# Minibinder mutations against an HPt domain-containing protein

The target was an HPt domain-containing protein from Phyllobacteriaceae.

Target sequence: MLALFVQQALSVRDKIVDADLKDRLLLAHGLKGSARGVGAFAIADCATEIERSPEDGQTLKRLGKLIDEVRDFIAAINR

Starting binder sequence: SEFRDEVVKELSKENPDLEKIAEIAKKYARIYAKKPGIAEASMYKLLEEEVINLAEARNEYLKKIGKSSEKSEEIPKLLLKLLRQ

Here is the predicted structure of the unmutated complex.
């Protein structure tokens, strides 16, 4: 469950900056639902902010940072 | 990780305390869930999977050195039962 979430989140991170507004909203909506499903509420809240202000570059940057932090933390558990 | 180190330390014993391993998983699920902002239940599921992977790796090692037994082979099943109670 959590590993699949991280895979989706990384894909969204890579696509969302260059997506047109329609696709950006779809990506944010899908990530919001998946993040809530695993309890990643900071990511879900950030995705909600993108839905409200989809051209806000600082929110997009913060989303990428949050996703990277979750990925790195989960990878560190196995070391 | 501190989680993995504590589990491996206990699994390295001839007669590991499986209830202690289950408590380690509960402890680190609470600690780790706060840091990335992930629900404790989702973190616990991840740690459960890693505990079982480590217990199965122990069984493979014991088979390689000729020390596998019915008792050691049952440990992953017993541990999964404790993790899910």
């Amino acid at each position: 469950m959590l590993a699949l979430f991280v895979q989706q989140a990384l894909s969204v991170r890579d696509k969302i900056v260059d997506a047109d507004l329609k696709d950006r909203l779809l990506l944010a909506h899908g990530l919001k639902g998946s993040a809530r499903g695993v309890g990643a509420f900071a990511i879900a809240d950030c995705a909600t902010e993108i839905e409200r202000s989809p051209e806000d570059g600082q929110t997009l940057k913060r989303l990428g940072k949050l996703i990277d932090e979750v990925r790195d933390f989960i990878a560190a558990i196995n070391r | 990780s501190e989680f993995r180190d504590e589990v491996v330390k206990e699994l390295s014993k001839e007669n590991p305390d499986l209830e202690k391993i289950a408590e380690i998983a509960k402890k680190y699920a609470r600690i780790y869930a706060k840091k990335p902002g992930i629900a404790e239940a989702s973190m616990y599921k991840l740690l459960e999977e890693e505990v079982i992977n480590l217990a199965e790796a122990r069984n493979e090692y014991l088979k390689k050195i000729g020390k596998s037994s019915e008792k050691s082979e049952e440990i992953p099943k017993l541990l999964l039962k404790l993790l899910r109670q």

Every structure described here, and every gain, loss or lack of change in binding, was estimated by computation rather than measured.

## The central helices and their connecting loop

The first candidate, p.Leu46Phe in binder helix 3, was predicted to bind more tightly than the starting design and became the running best. Leucine had rested against target Leu2 and Ile74, and phenylalanine kept both while reaching Ile77. The broader ring probably covered this nonpolar patch more fully. Binder Phe3 and Met43 also met target Ile77, although binder Ala39 lost its backbone hydrogen bond to target Gly39.

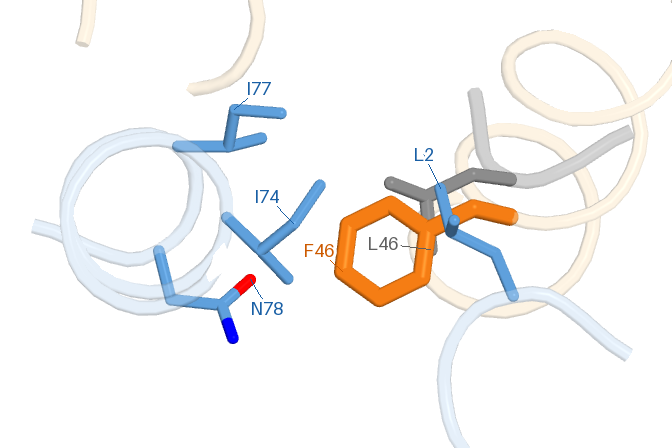
Binder p.Leu46Phe beside target Leu2, Ile74, Ile77 and Asn78, with the old side chain gray, the new one orange and target residues blue. Dashes in these pictures mark polar contacts in a single prediction; the discussion ignores those that don't recur across predictions.

With p.Ile38Ala, in the loop between binder helices 2 and 3, predicted binding was far weaker, and the mutation was dropped. Isoleucine had nestled against target Leu2 and Ala40, whereas the alanine variant could not be placed reliably on the target. A methyl group was presumably too small to anchor the loop.

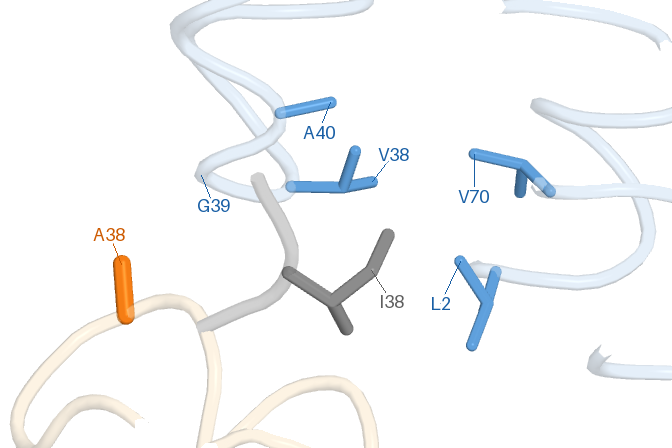
Binder p.Ile38Ala, laid onto the earlier design's pose, near target Leu2, Ala40 and Val70.

The helix 3 mutation p.Leu47Ala came out far behind in the prediction and was discarded. Leucine had leaned on target Ile77, and without it the binding arrangement became uncertain. Its hydrophobic bulk may have supported the binder's own fold as well as the interface.

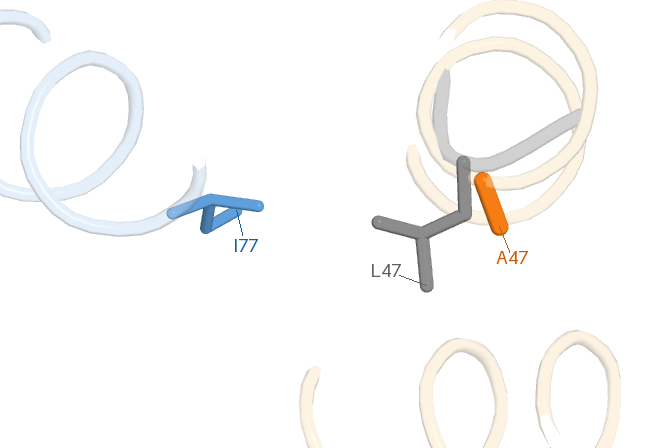
Binder p.Leu47Ala, superimposed on the earlier design's pose, beside target Ile77.

In binder helix 2, p.Tyr32Phe was predicted to diminish binding, so tyrosine stayed. Either ring lay against target Phe73 and Ile77. Elsewhere, the bond between binder Ala39 and target Gly39 returned, but binder Phe3 and Leu47 lost touch with target Ile77. Removing the hydroxyl may therefore have shifted the neighboring side chains.

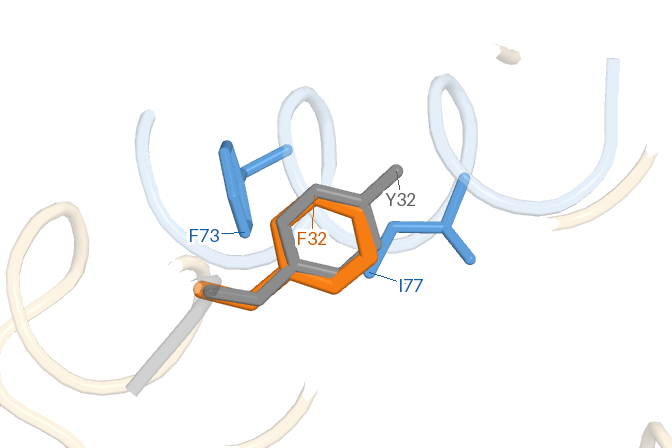
Binder p.Tyr32Phe with target Phe73 and Ile77.

The loop mutation p.Ala39Val was predicted to bind much more weakly and was set aside. Alanine had formed a backbone-to-backbone hydrogen bond with target Val38, while the valine candidate yielded no trustworthy complex. Such bonds require a close approach, which a side chain branched next to the backbone could have obstructed.

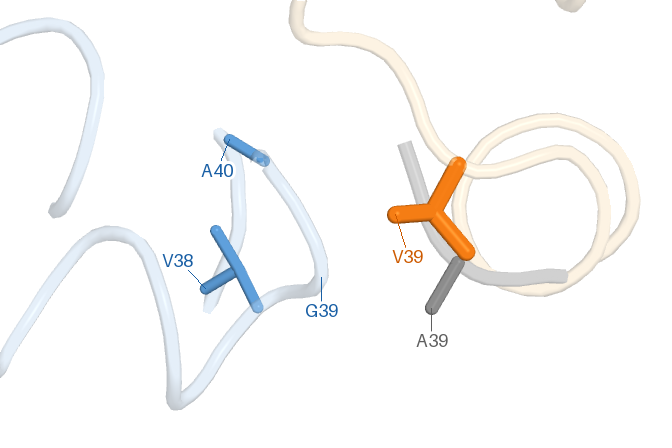
Binder p.Ala39Val near target Val38, Gly39 and Ala40.

For p.Tyr32Glu, the prediction showed far weaker binding, and the running best was unchanged. The tyrosine ring had covered target Phe73 and Ile77, but with glutamate no dependable placement emerged. A carboxylate is costly to remove from water, and these nonpolar residues probably offered nothing in return.

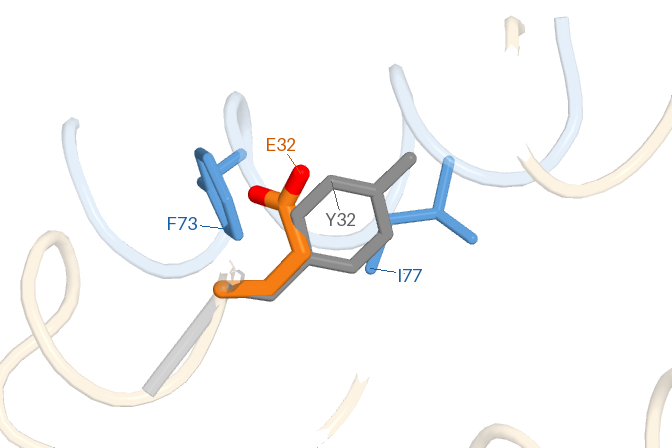
Binder p.Tyr32Glu, overlaid on the earlier design's pose, near target Phe73 and Ile77.

The helix 2 mutation p.Pro36Phe was predicted to boost binding greatly and entered the running best. Proline had no persistent target contact by this stage, whereas phenylalanine lay across target Glu69, Val70 and Phe73. The adjacent binder Gly37 gained backbone hydrogen bonds to target Phe41 and Ala42. Meanwhile, binder Ser1 gave up its links to target Ile77 and Arg79 and touched Ala76 instead. The ring apparently both filled unused surface and helped seat the loop.

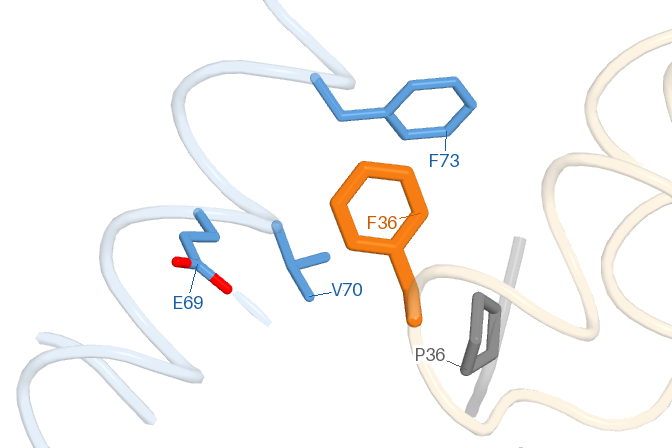
Binder p.Pro36Phe with target Glu69, Val70 and Phe73.

## Around the target's C-terminal end

Predicted binding was stronger with p.Arg4Lys in binder helix 1, and this mutation was carried forward. Arginine had donated a hydrogen bond to the backbone of target Ile77. Lysine kept that bond, added one to the backbone of target Arg79 and rested against Ile77, while binder Ser1 left target Ala76. Exposed carbonyl oxygens at a helix end suit a positive group, and lysine's compact tip may have fitted them better.

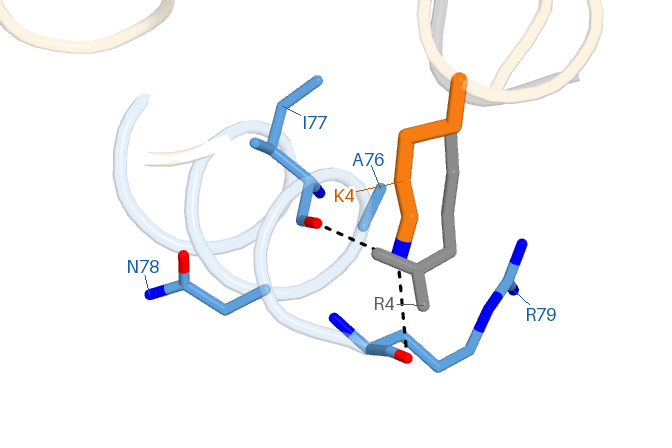
Binder p.Arg4Lys beside target Ala76, Ile77, Asn78 and Arg79.

The next candidate, p.Glu50Ser in binder helix 3, came out ahead in the prediction and became the running best. Glutamate had pressed against target Ile77, which serine only grazed. Since no new contact appeared, the benefit may have come from withdrawing a charge from a hydrophobic surface.

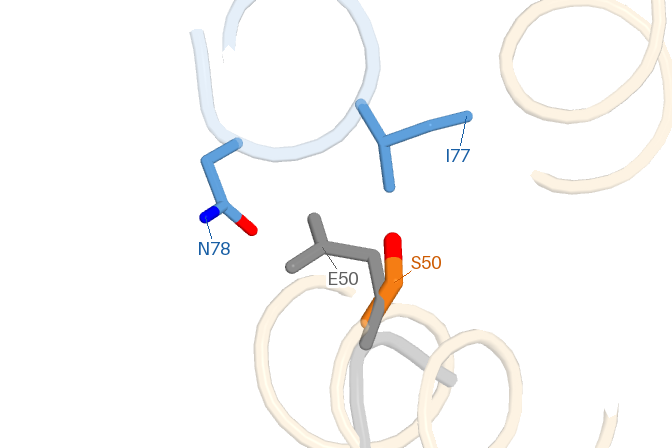
Binder p.Glu50Ser near target Ile77 and Asn78.

Introducing p.Phe46Arg made predicted binding far weaker, and phenylalanine was retained. In the running best, its ring now touched target Leu2, Phe73, Ile74, Ile77 and Asn78. Arginine kept Ile74 and Ile77 and hydrogen-bonded to Asn78, but lost Leu2 and Phe73. Binder Phe3 also left target Ile77, while binder Lys4 settled against target Arg79. The new bond evidently could not offset reduced coverage and a charge in nonpolar surroundings.

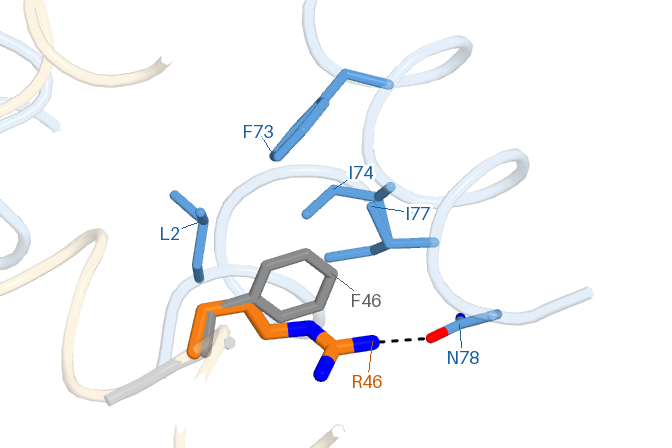
Binder p.Phe46Arg among target Leu2, Phe73, Ile74, Ile77 and Asn78.

The helix 1 mutation p.Phe3Arg was predicted to bind more weakly and was not adopted. Phenylalanine had lain against target Ile77, but arginine found no lasting partner on the target. A positive side chain suited neighboring position 4, yet here it seemed only to sacrifice a hydrophobic contact.

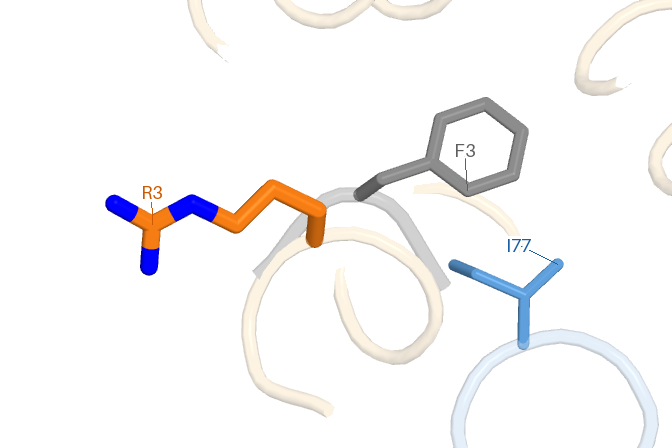
Binder p.Phe3Arg with target Ile77.

## The face opposite target Phe73 and the binder's fourth helix

The candidate p.Leu47Phe came out behind in the prediction, so leucine remained. Leucine now only brushed target Phe73 and Ile77, whereas phenylalanine engaged both firmly. Binder Met43 gained target Leu2, but binder Phe46 lost target Asn78. The ring may have crowded its neighbors. Together with the alanine result, this suggested that position 47 favored a medium-sized hydrophobic residue.

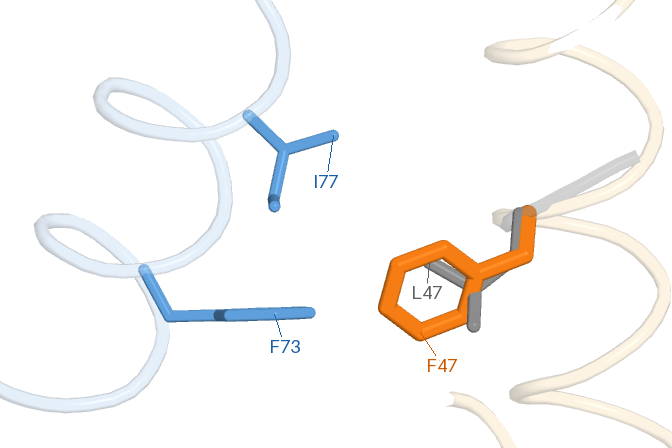
Binder p.Leu47Phe beside target Phe73 and Ile77.

With p.Phe46Tyr, predicted binding was weaker, and the running best stood. Tyrosine preserved the contacts with target Leu2, Phe73, Ile74 and Ile77, and turned the contact with Asn78 into a hydrogen bond. The contacts alone did not explain the decline, though partly burying a hydroxyl might have cost more than the bond returned.

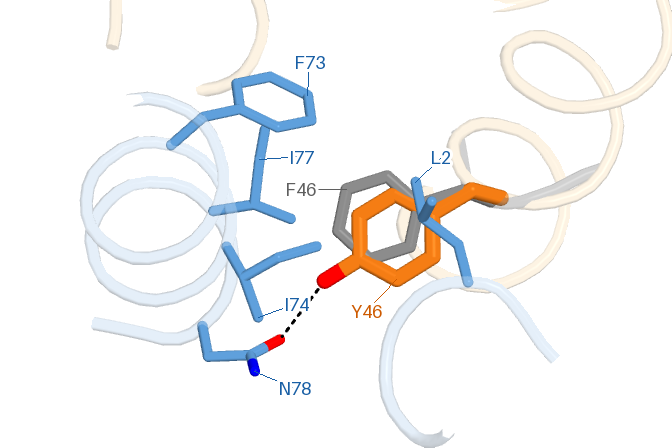
Binder p.Phe46Tyr with target Leu2, Phe73, Ile74, Ile77 and Asn78.

The mutation p.Phe36Leu was predicted to diminish binding sharply and was discarded. Leucine kept target Val70 and Phe73 but exchanged Glu69 for Ile74. Binder Gly37 lost its backbone bonds to target Phe41 and Ala42, and binder Lys4 lost its bond to target Arg79. Binder Ser1 resumed its old links to target Ile77 and Arg79. This partial return to the proline arrangement suggested that seating the loop depended on the ring's size and shape, beyond hydrophobicity alone.

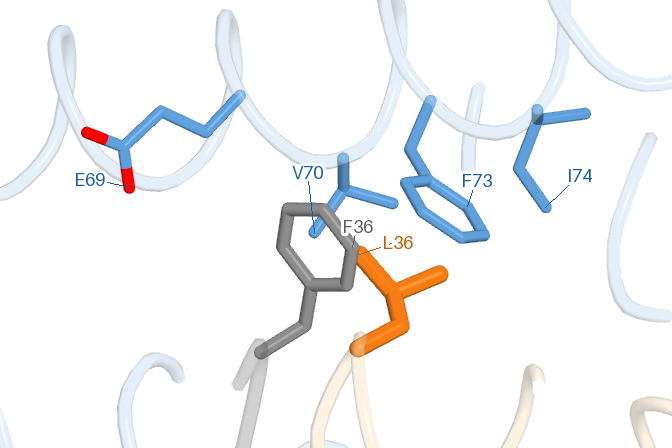
Binder p.Phe36Leu near target Glu69, Val70, Phe73 and Ile74.

In binder helix 4, p.Glu70Pro left predicted binding essentially unchanged and was not carried forward. Neither residue made sustained contact with the target. Proline often disrupts helices, but any local effect apparently did not reach the interface.

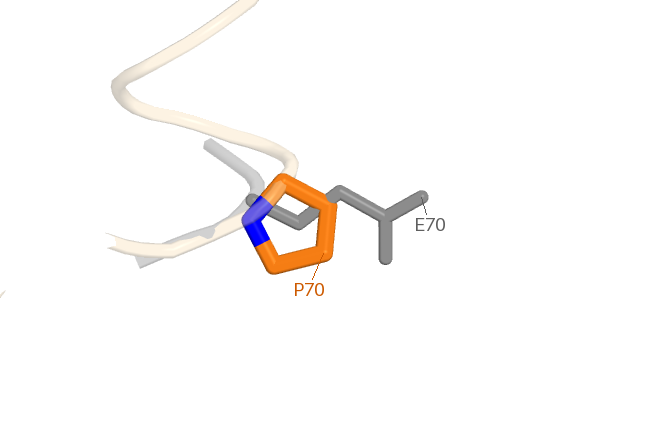
Binder p.Glu70Pro, with no target residue close enough to be drawn.

The candidate p.Phe46Ile was predicted to bind more weakly and was passed over. Isoleucine still met target Leu2, Ile74 and Ile77, but not Phe73 or Asn78. Like the original leucine, it was probably suitably nonpolar but too small to span the patch.

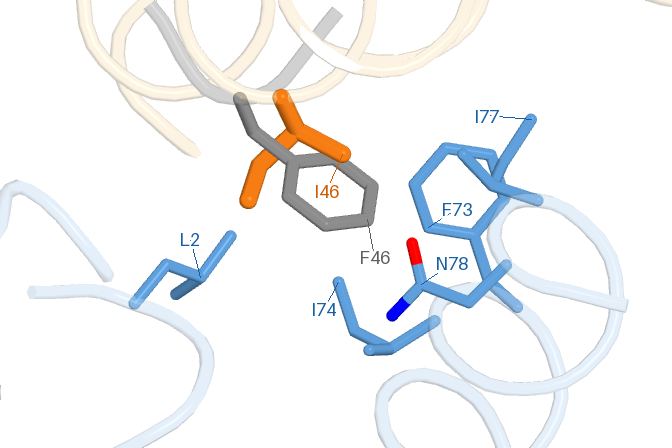
Binder p.Phe46Ile among target Leu2, Phe73, Ile74, Ile77 and Asn78.

For p.Met43Ala in binder helix 3, predicted binding was far weaker, and methionine was kept. Its flexible side chain had rested on target Phe73, while the alanine variant had no well-defined position on the target. Shortening it likely left a gap between the proteins.

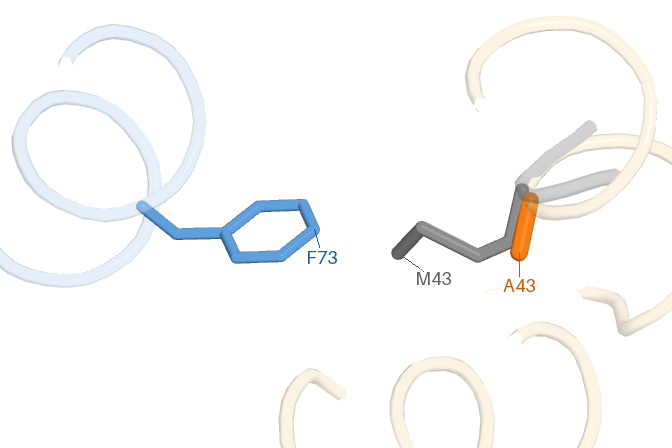
Binder p.Met43Ala, placed on the earlier design's pose, beside target Phe73.

## The assembled interface

The best design overall combined p.Leu46Phe, p.Pro36Phe, p.Arg4Lys and p.Glu50Ser. It was predicted to bind far more tightly than the starting design, and its interface was modelled with confidence.

Final binder sequence: SEFKDEVVKELSKENPDLEKIAEIAKKYARIYAKKFGIAEASMYKFLEESVINLAEARNEYLKKIGKSSEKSEEIPKLLLKLLRQ

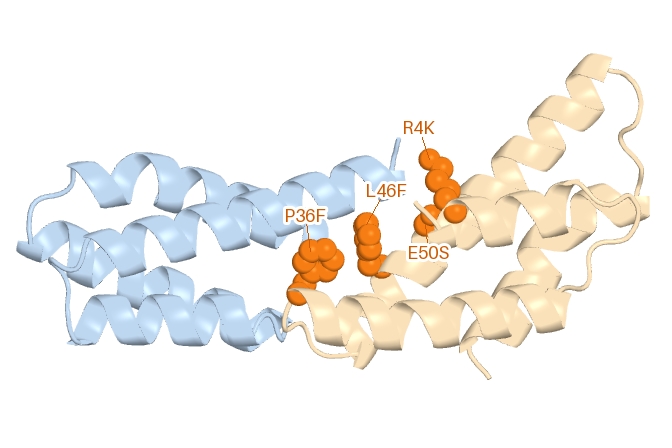
The whole final complex, with the target pale blue, the binder pale orange and side chains that differ from the start shown as orange spheres.

The predictions favored close hydrophobic coverage of target Leu2, Val70, Phe73, Ile74 and Ile77. On the binder, phenylalanine was the best residue tried at positions 36 and 46. These rings were supported by Phe3 against target Ile77, Tyr32 and Met43 against target Phe73, and Ile38 against target Leu2, Ala40 and Val70. Position 47 favored leucine despite its light final contact.

The favored polar contacts were with the target's backbone. Binder Gly37 bonded to target Phe41 and Ala42, binder Ala39 to target Gly39, and binder Ser42 to target Val38. Position 39 did better as small alanine than as valine. Lysine was preferred at position 4, where it reached the backbone of target Arg79, and small, neutral serine at position 50.

The predictions argued against charges at binder positions 3, 32, 46 and 50, against trimming positions 38, 43 or 47 to alanine, and against replacing the rings at 36 and 46 with aliphatic side chains. They also disfavored removing the hydroxyl of Tyr32, enlarging Leu47, or giving up phenylalanine at position 46 for a hydrogen bond to target Asn78.